Replacements in a minibinder against a molybdopterin synthase sulfur carrier subunit

The target was the molybdopterin synthase sulfur carrier subunit from Acidobacteriota bacterium.

Target sequence: MVTVRLFASLREAAGQADIELAWDSVASSRELFEELTRRFPALERFRPVTLVAVNEVCGNWQTPVSPGDRVAFFPPVSGGRV

Starting minibinder sequence: SKEAELKRLLEKLEKVVKRVLGKSPDEEFKEYAMGAVRTLRKSKDKELIKRFVKQLYDQFNYIKDEFDEDDEDLKELMKIFKKLFKILD

Computed backbone of the complex, before any changes:
Amino acid sequence: MVTVRLFASLREAAGQADIELAWDSVASSRELFEELTRRFPALERFRPVTLVAVNEVCGNWQTPVSPGDRVAFFPPVSGGRV
Amino acid sequence: SKEAELKRLLEKLEKVVKRVLGKSPDEEFKEYAMGAVRTLRKSKDKELIKRFVKQLYDQFNYIKDEFDEDDEDLKELMKIFKKLFKILD
């Protein structure tokens, strides 16, 4: 189980702030975001401008995500893509 | 050391961000900014920290016109960002 926090425009695009995924193996943050996009297609357009944190530590798209991890996605709130 | 100075600047960033946000009615932005500064404080990878700092700076720079141009907390915040960019260069 991985918990995901979406901020700002990602939250609006998914219609919810917190998502739990049945994630039973190690994967990249990119793979996790791709799975979210399959469930919430509106997230796709934000991928190039979104930053990721895993367990409150700055990460990137290669950062591994394991069961029990907390992942947060930080898009620009304003100005960056409007 | 550079690591010690970076840690001190990020601690100061969080404190000043809290003061600036205390003047903002935008709860969504407050949540975003507080989440970002907490993440920065726990991080050690300079390149990743730099990316988060830049994004956070861009957000504050975008909304700065919503503040009095003489706001002392906002002025301090912008000086902290400038120091962070220099040390993260």

All structures and binding outcomes described here were computed predictions, not laboratory measurements.

(1) Y32S+I49V+F52L was predicted to be strongly deleterious relative to the starting design, which served as the first template. The variant could not be placed reliably on the target. In the template, Y32 on helix 2 lay against target F7, F74 and V77 and hydrogen-bonded to the P75 backbone. On helix 3, F52 covered target L51, V52, C58 and F74, while I49 only grazed C58. Removing both aromatic rings probably cost substantial nonpolar burial.

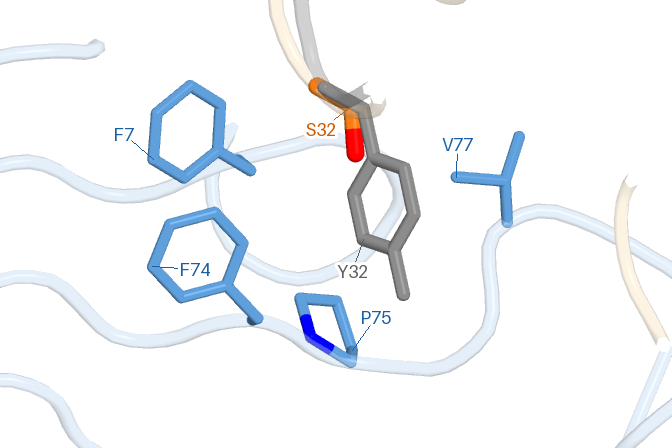
Y32S near target F7, F74, P75 and V77, overlaid on the template's pose, with the old side chain gray, the new one orange and target residues blue. These views use one predicted model apiece and draw its polar contacts as dashes; some don't hold up in repeat predictions, and the text doesn't count them.

(2) T39V+R51K+Y62K was predicted to boost binding and became the template. On helix 2, V39 kept the threonine's contacts with target E56, V57 and C58 and added A53 and F74. Valine has a methyl where threonine has a hydroxyl, which plausibly suited these nonpolar neighbors. On helix 3, K51 still met target L51, whereas K62 gave up the tyrosine's packing against S78 and G79 and merely brushed P76. The individual contributions were not separated.

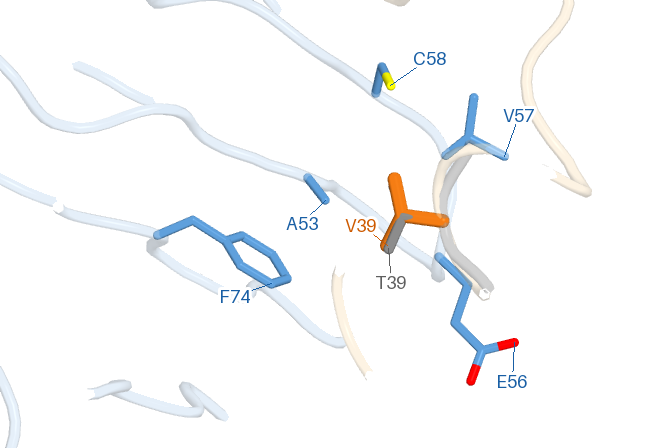
T39V with target A53, E56, V57, C58 and F74.

(3) E28A+R38K, both on helix 2, was predicted to be neutral and was not kept. A28 removed a negative charge near target E12 but made no stable contact itself. K38 only skimmed target E56, against which the arginine had rested, and binder Y32 lost its contact with target F7. Either these changes mattered little or relief of the repulsion offset the lost packing.

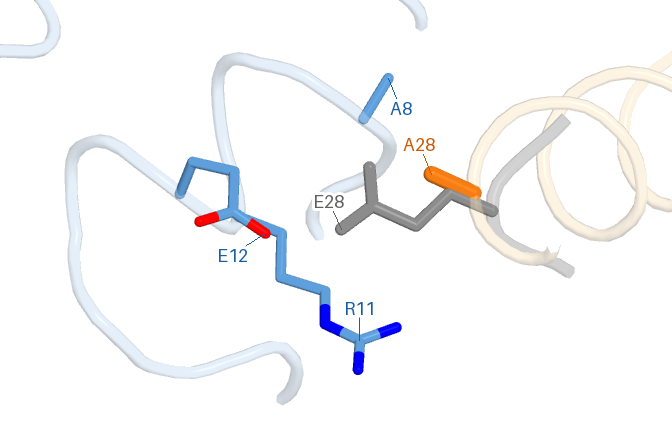
E28A with target A8, R11 and E12.

(4) K42N+S43G+L48W was predicted to diminish binding sharply. N42 exchanged a salt bridge with target E56 for a hydrogen bond to its backbone. In the loop after helix 2, G43 lost the serine's hydrogen bond to the target C58 backbone. On helix 3, W48 touched target C58 and N60, where leucine had touched C58 and G59. The lost polar pairings and the bulky indole may each have worsened the fit around this target loop.

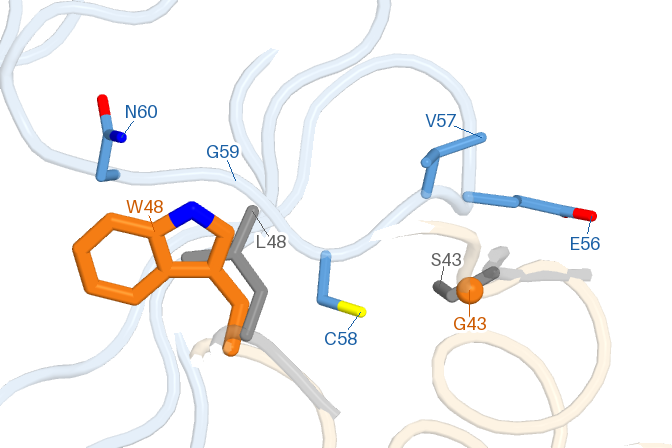
L48W and S43G with target E56, V57, C58, G59 and N60.

(5) For R38I+L48P+F52L, the predicted effect was strongly deleterious. I38 still rested on target E56, but P48 no longer reached G59 and L52 no longer reached V52. These modest losses did not by themselves explain so large a decline. Proline, which lacks a backbone NH, may also have disturbed helix 3.

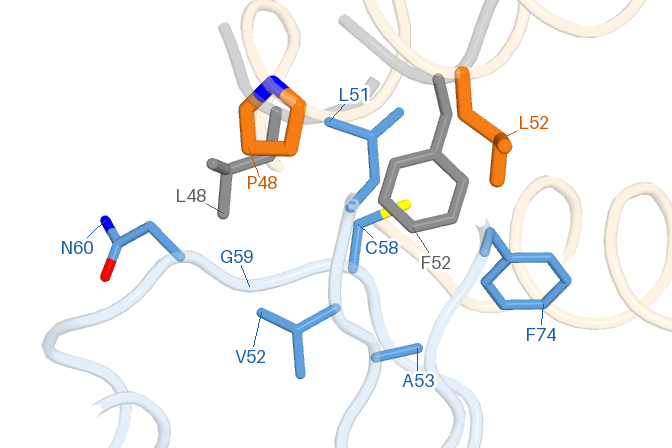
F52L and L48P with target L51, V52, A53, C58, G59, N60 and F74.

(6) V39N+L48E+Q55N was predicted to diminish binding severely, and no dependable bound arrangement emerged. N39 and E48 introduced polar groups where the template had nonpolar side chains against target C58 and its neighbors, probably making burial costly. On helix 3, the shorter N55 may have been unable to reproduce the glutamine's hydrogen bonds to the backbone of target V49 and F74.

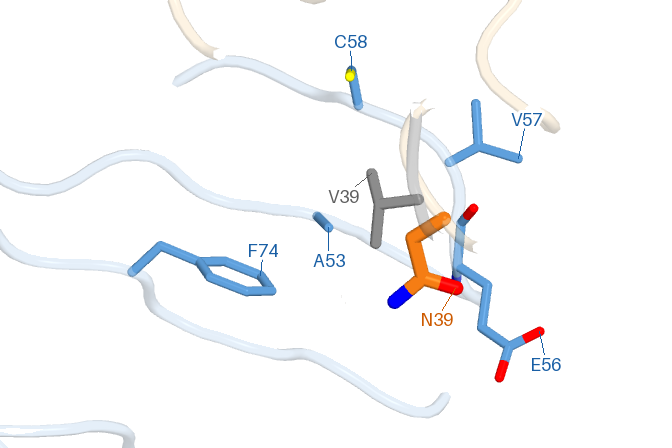
V39N, overlaid on the template's pose, with target A53, E56, V57, C58 and F74.

(7) D26L+I49D was predicted to be highly deleterious, leaving the binder's position on the target uncertain. Template contacts offered little explanation, since D26, in the loop before helix 2, had no stable target partner and I49 only grazed target C58. A charge at position 49 may instead have disrupted the binder's own helical packing.

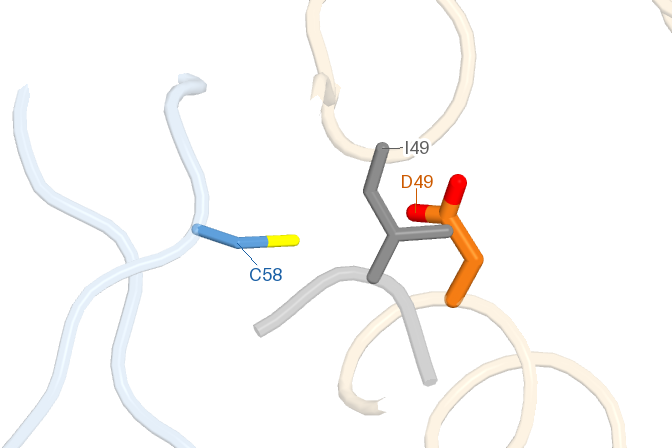
I49D with target C58.

(8) With V39L+F52Y+Q55H, binding was predicted to diminish greatly, and the complex could not be modelled with confidence. The replacements enlarged side chains that all contacted target F74 in the template. Crowding was a plausible cause, although no single replacement could be held responsible.

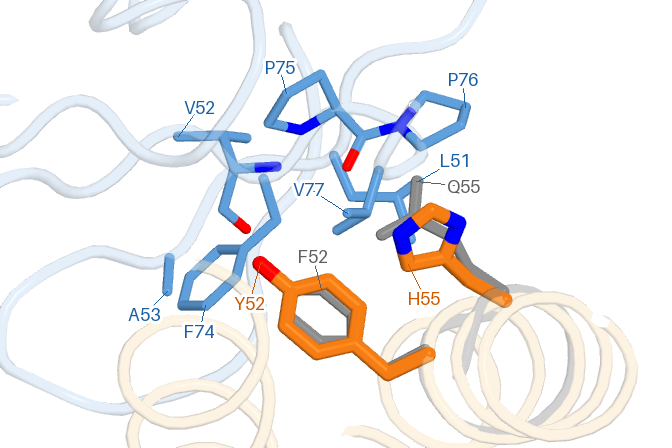
Q55H and F52Y, overlaid on the template's pose, with target L51, V52, A53, F74, P75, P76 and V77.

(9) A36M+Q55M was predicted to be beneficial and was adopted as the template. M36 on helix 2 presented a longer side chain to target F74. M55 gave up the glutamine's hydrogen bonds to the target backbone, kept its contact with L51 and gained P75 and P76. Binder Y32 also reached target A8 and regained its hydrogen bond to the P75 backbone, although K51 and F52 each lost some packing. Flexible, nonpolar methionines appeared to suit this aromatic and proline-rich surface, but neither was tested alone.

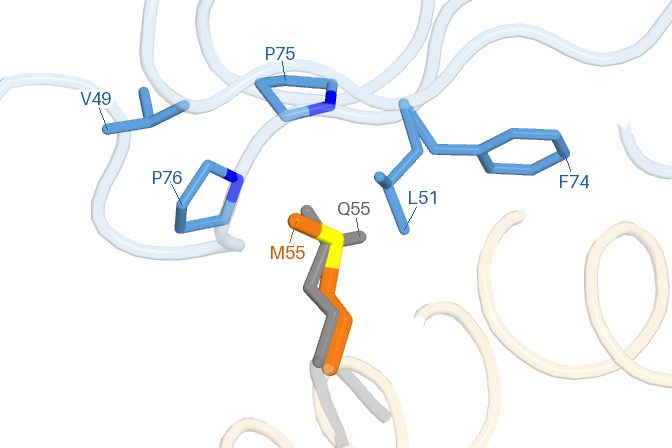
Q55M with target V49, L51, F74, P75 and P76.

(10) F29L+E31K+Y32V, all on helix 2, was predicted to diminish binding. L29 preserved the contact with target V77. K31 forfeited the glutamate's salt bridges to target R5 and R11 and put a positive charge beside R11. V32 retained target F7 and V77 but lost A8, F74 and P75, including the hydrogen bond. A new salt bridge from binder E28 to target R11 apparently did not compensate.

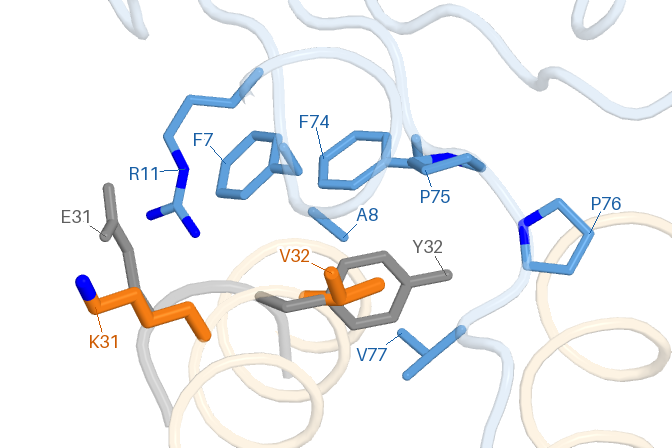
Y32V and E31K with target F7, A8, R11, F74, P75, P76 and V77.

(11) The predicted effect of Y32F+M36L+F52I was markedly deleterious. F32 kept most of the tyrosine's packing but, lacking the hydroxyl, made no hydrogen bond to target P75. L36 still met target F74, whereas I52 had no persistent contact where phenylalanine had covered L51, A53 and C58. Binder F29, V39 and S43 also lost interactions, suggesting a wider loosening of the interface.

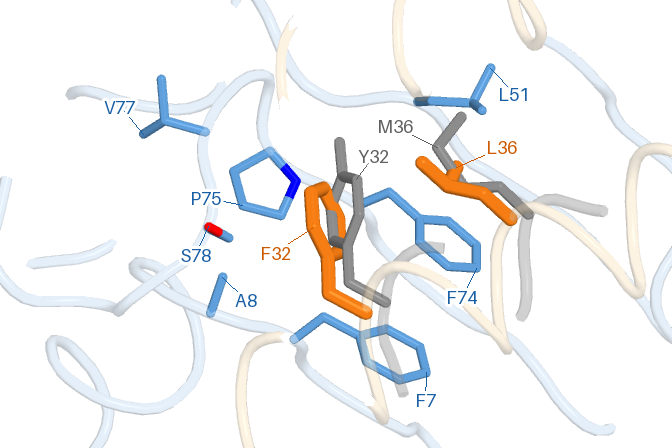
Y32F and M36L with target F7, A8, L51, F74, P75, V77 and S78.

(12) L48Q+F52R+K62R, all on helix 3, was predicted to be strongly deleterious and yielded no credible placement. In the template, L48 and F52 together covered target L51, A53, C58 and G59, while K62 only brushed P76 and V77. Burying an amide and a charged guanidinium group against the largely nonpolar patch around target C58 was the likeliest difficulty.

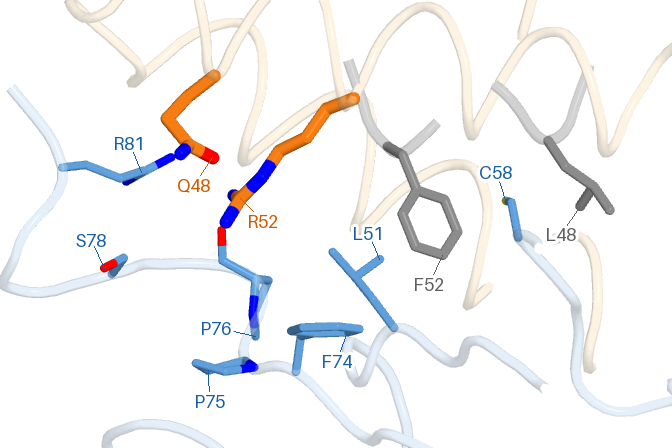
F52R and L48Q with target L51, C58, F74, P75, P76, S78 and R81.

(13) F29E+L48A+K62R was predicted to diminish binding. E29 lost the phenylalanine's packing against target V77, and A48 retained C58 but not G59. R62 gained contacts with target V77 and S78, including a hydrogen bond to the V77 backbone, while binder Q59 lost its own bond to that backbone. The loss of nonpolar coverage probably outweighed any benefit from the arginine.

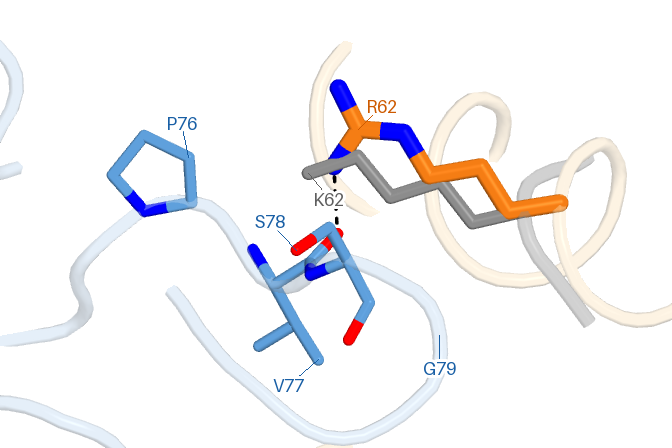
K62R with target P76, V77, S78 and G79.

(14) Y32F+F52Y+K62T was predicted to diminish binding substantially. F32 retained only target F74 and V77, losing F7, A8 and P75 along with the hydrogen bond. Y52 formed new hydrogen bonds to the backbone of target V52 and A53, and T62 just reached S78. The new bonds may have been insufficient to pay for burying a hydroxyl at position 52 and losing contacts at position 32.

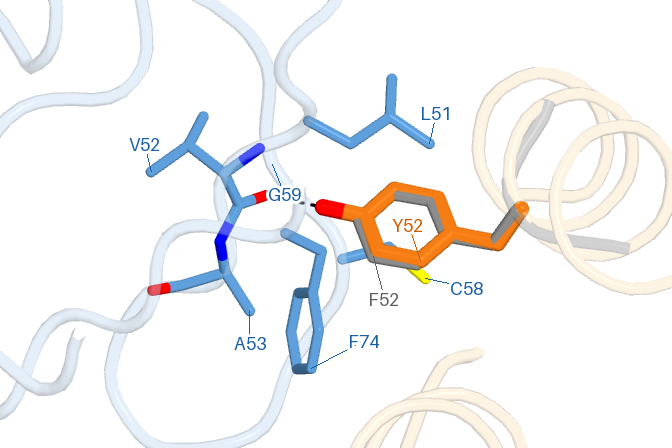
F52Y with target L51, V52, A53, C58, G59 and F74.

(15) E28M+V39N+K42I was predicted to be severely deleterious, with no well-defined binding geometry. M28 removed the negative charge near target E12, but I42 could not form the lysine's salt bridge to E56. N39 put an amide where valine had met target A53, V57, C58 and F74. The similar result in variant 6 was consistent with asparagine being poorly suited to this site.

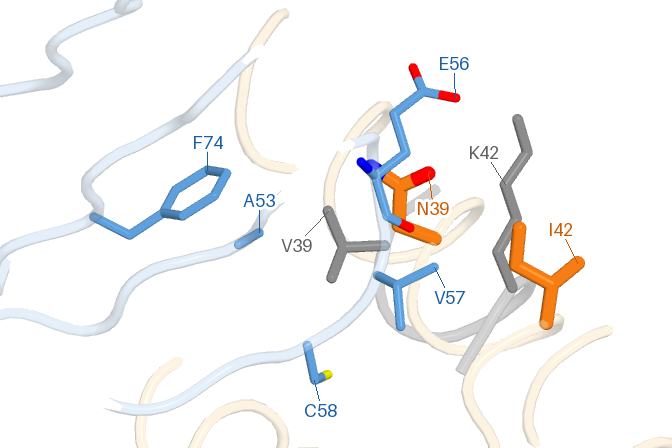
V39N and K42I, overlaid on the template's pose, with target A53, E56, V57, C58 and F74.

(16) K7R+Q59A+F85L was predicted to boost binding and became the template. Binder positions 7 and 85, on helices 1 and 4, had no stable target contact before or after. On helix 3, A59 kept the contact with target V77 but lost P76 and the hydrogen bond to the V77 backbone. Meanwhile, binder K51 regained target L51 and M55 reached F74. A smaller residue may have let helix 3 settle better, although effects within the binder could not be excluded.

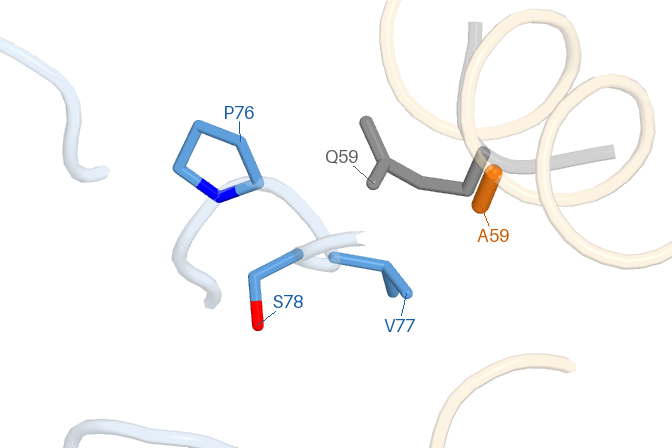
Q59A with target P76, V77 and S78.

(17) E28Y+K62P was predicted to be deleterious. In place of a repulsive charge near target E12, Y28 packed against A8 and E12 and hydrogen-bonded to E12 and the A8 backbone. P62 lost the hydrogen bond that K62 made to the target V77 backbone in this template, and it may have distorted helix 3. Any benefit from the tyrosine could therefore have been masked.

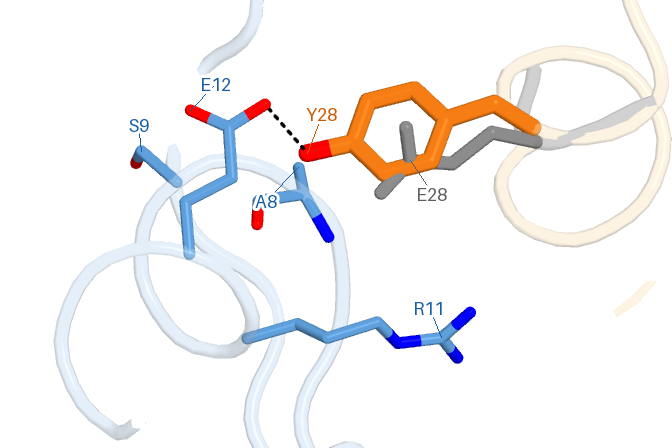
E28Y with target A8, S9, R11 and E12.

The best design overall was variant 16, which carried K7R+A36M+T39V+R51K+Q55M+Q59A+Y62K+F85L. Its interface was modelled with confidence, and it was predicted to bind far better than the starting design.

Final minibinder sequence: SKEAELRRLLEKLEKVVKRVLGKSPDEEFKEYAMGMVRVLRKSKDKELIKKFVKMLYDAFNKIKDEFDEDDEDLKELMKIFKKLLKILD

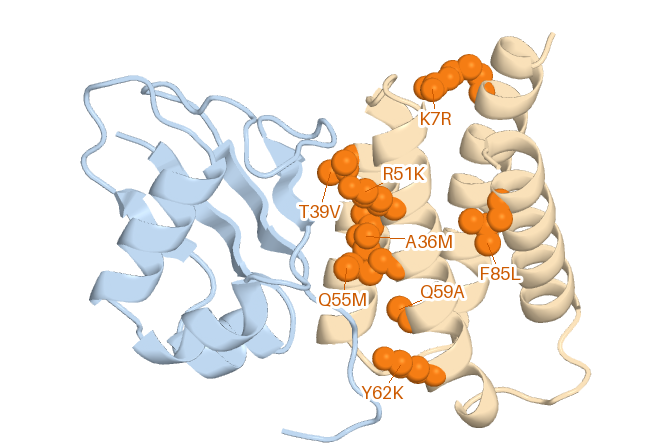
The final complex, with the target pale blue, the binder pale orange and side chains that differ from the start shown as orange spheres.

The predictions favored close nonpolar coverage of the target surface around L51, A53, C58 and F74 through V77. Binder helices 2 and 3 supplied it with aromatic Y32 and F52, compact V39, flexible M36 and M55, and F29, L48 and a small A59 at the margins. Every variant that replaced Y32, L48 or F52 fared worse, although always alongside other replacements. Favored designs also kept complementary polar groups: binder E31 against target R5 and R11, K42 against target E56, and hydrogen bonds from Y32, S43 and K62 to the target backbone at P75, C58 and V77, respectively.

The predictions disfavored variants with polar or charged replacements at binder positions 39, 48, 49 or 52, a positive charge facing target R11, or proline in helix 3. Additional hydrogen bonds did not ensure better predicted binding, and two of the beneficial variants gave up a glutamine's hydrogen bonding while gaining nonpolar contacts.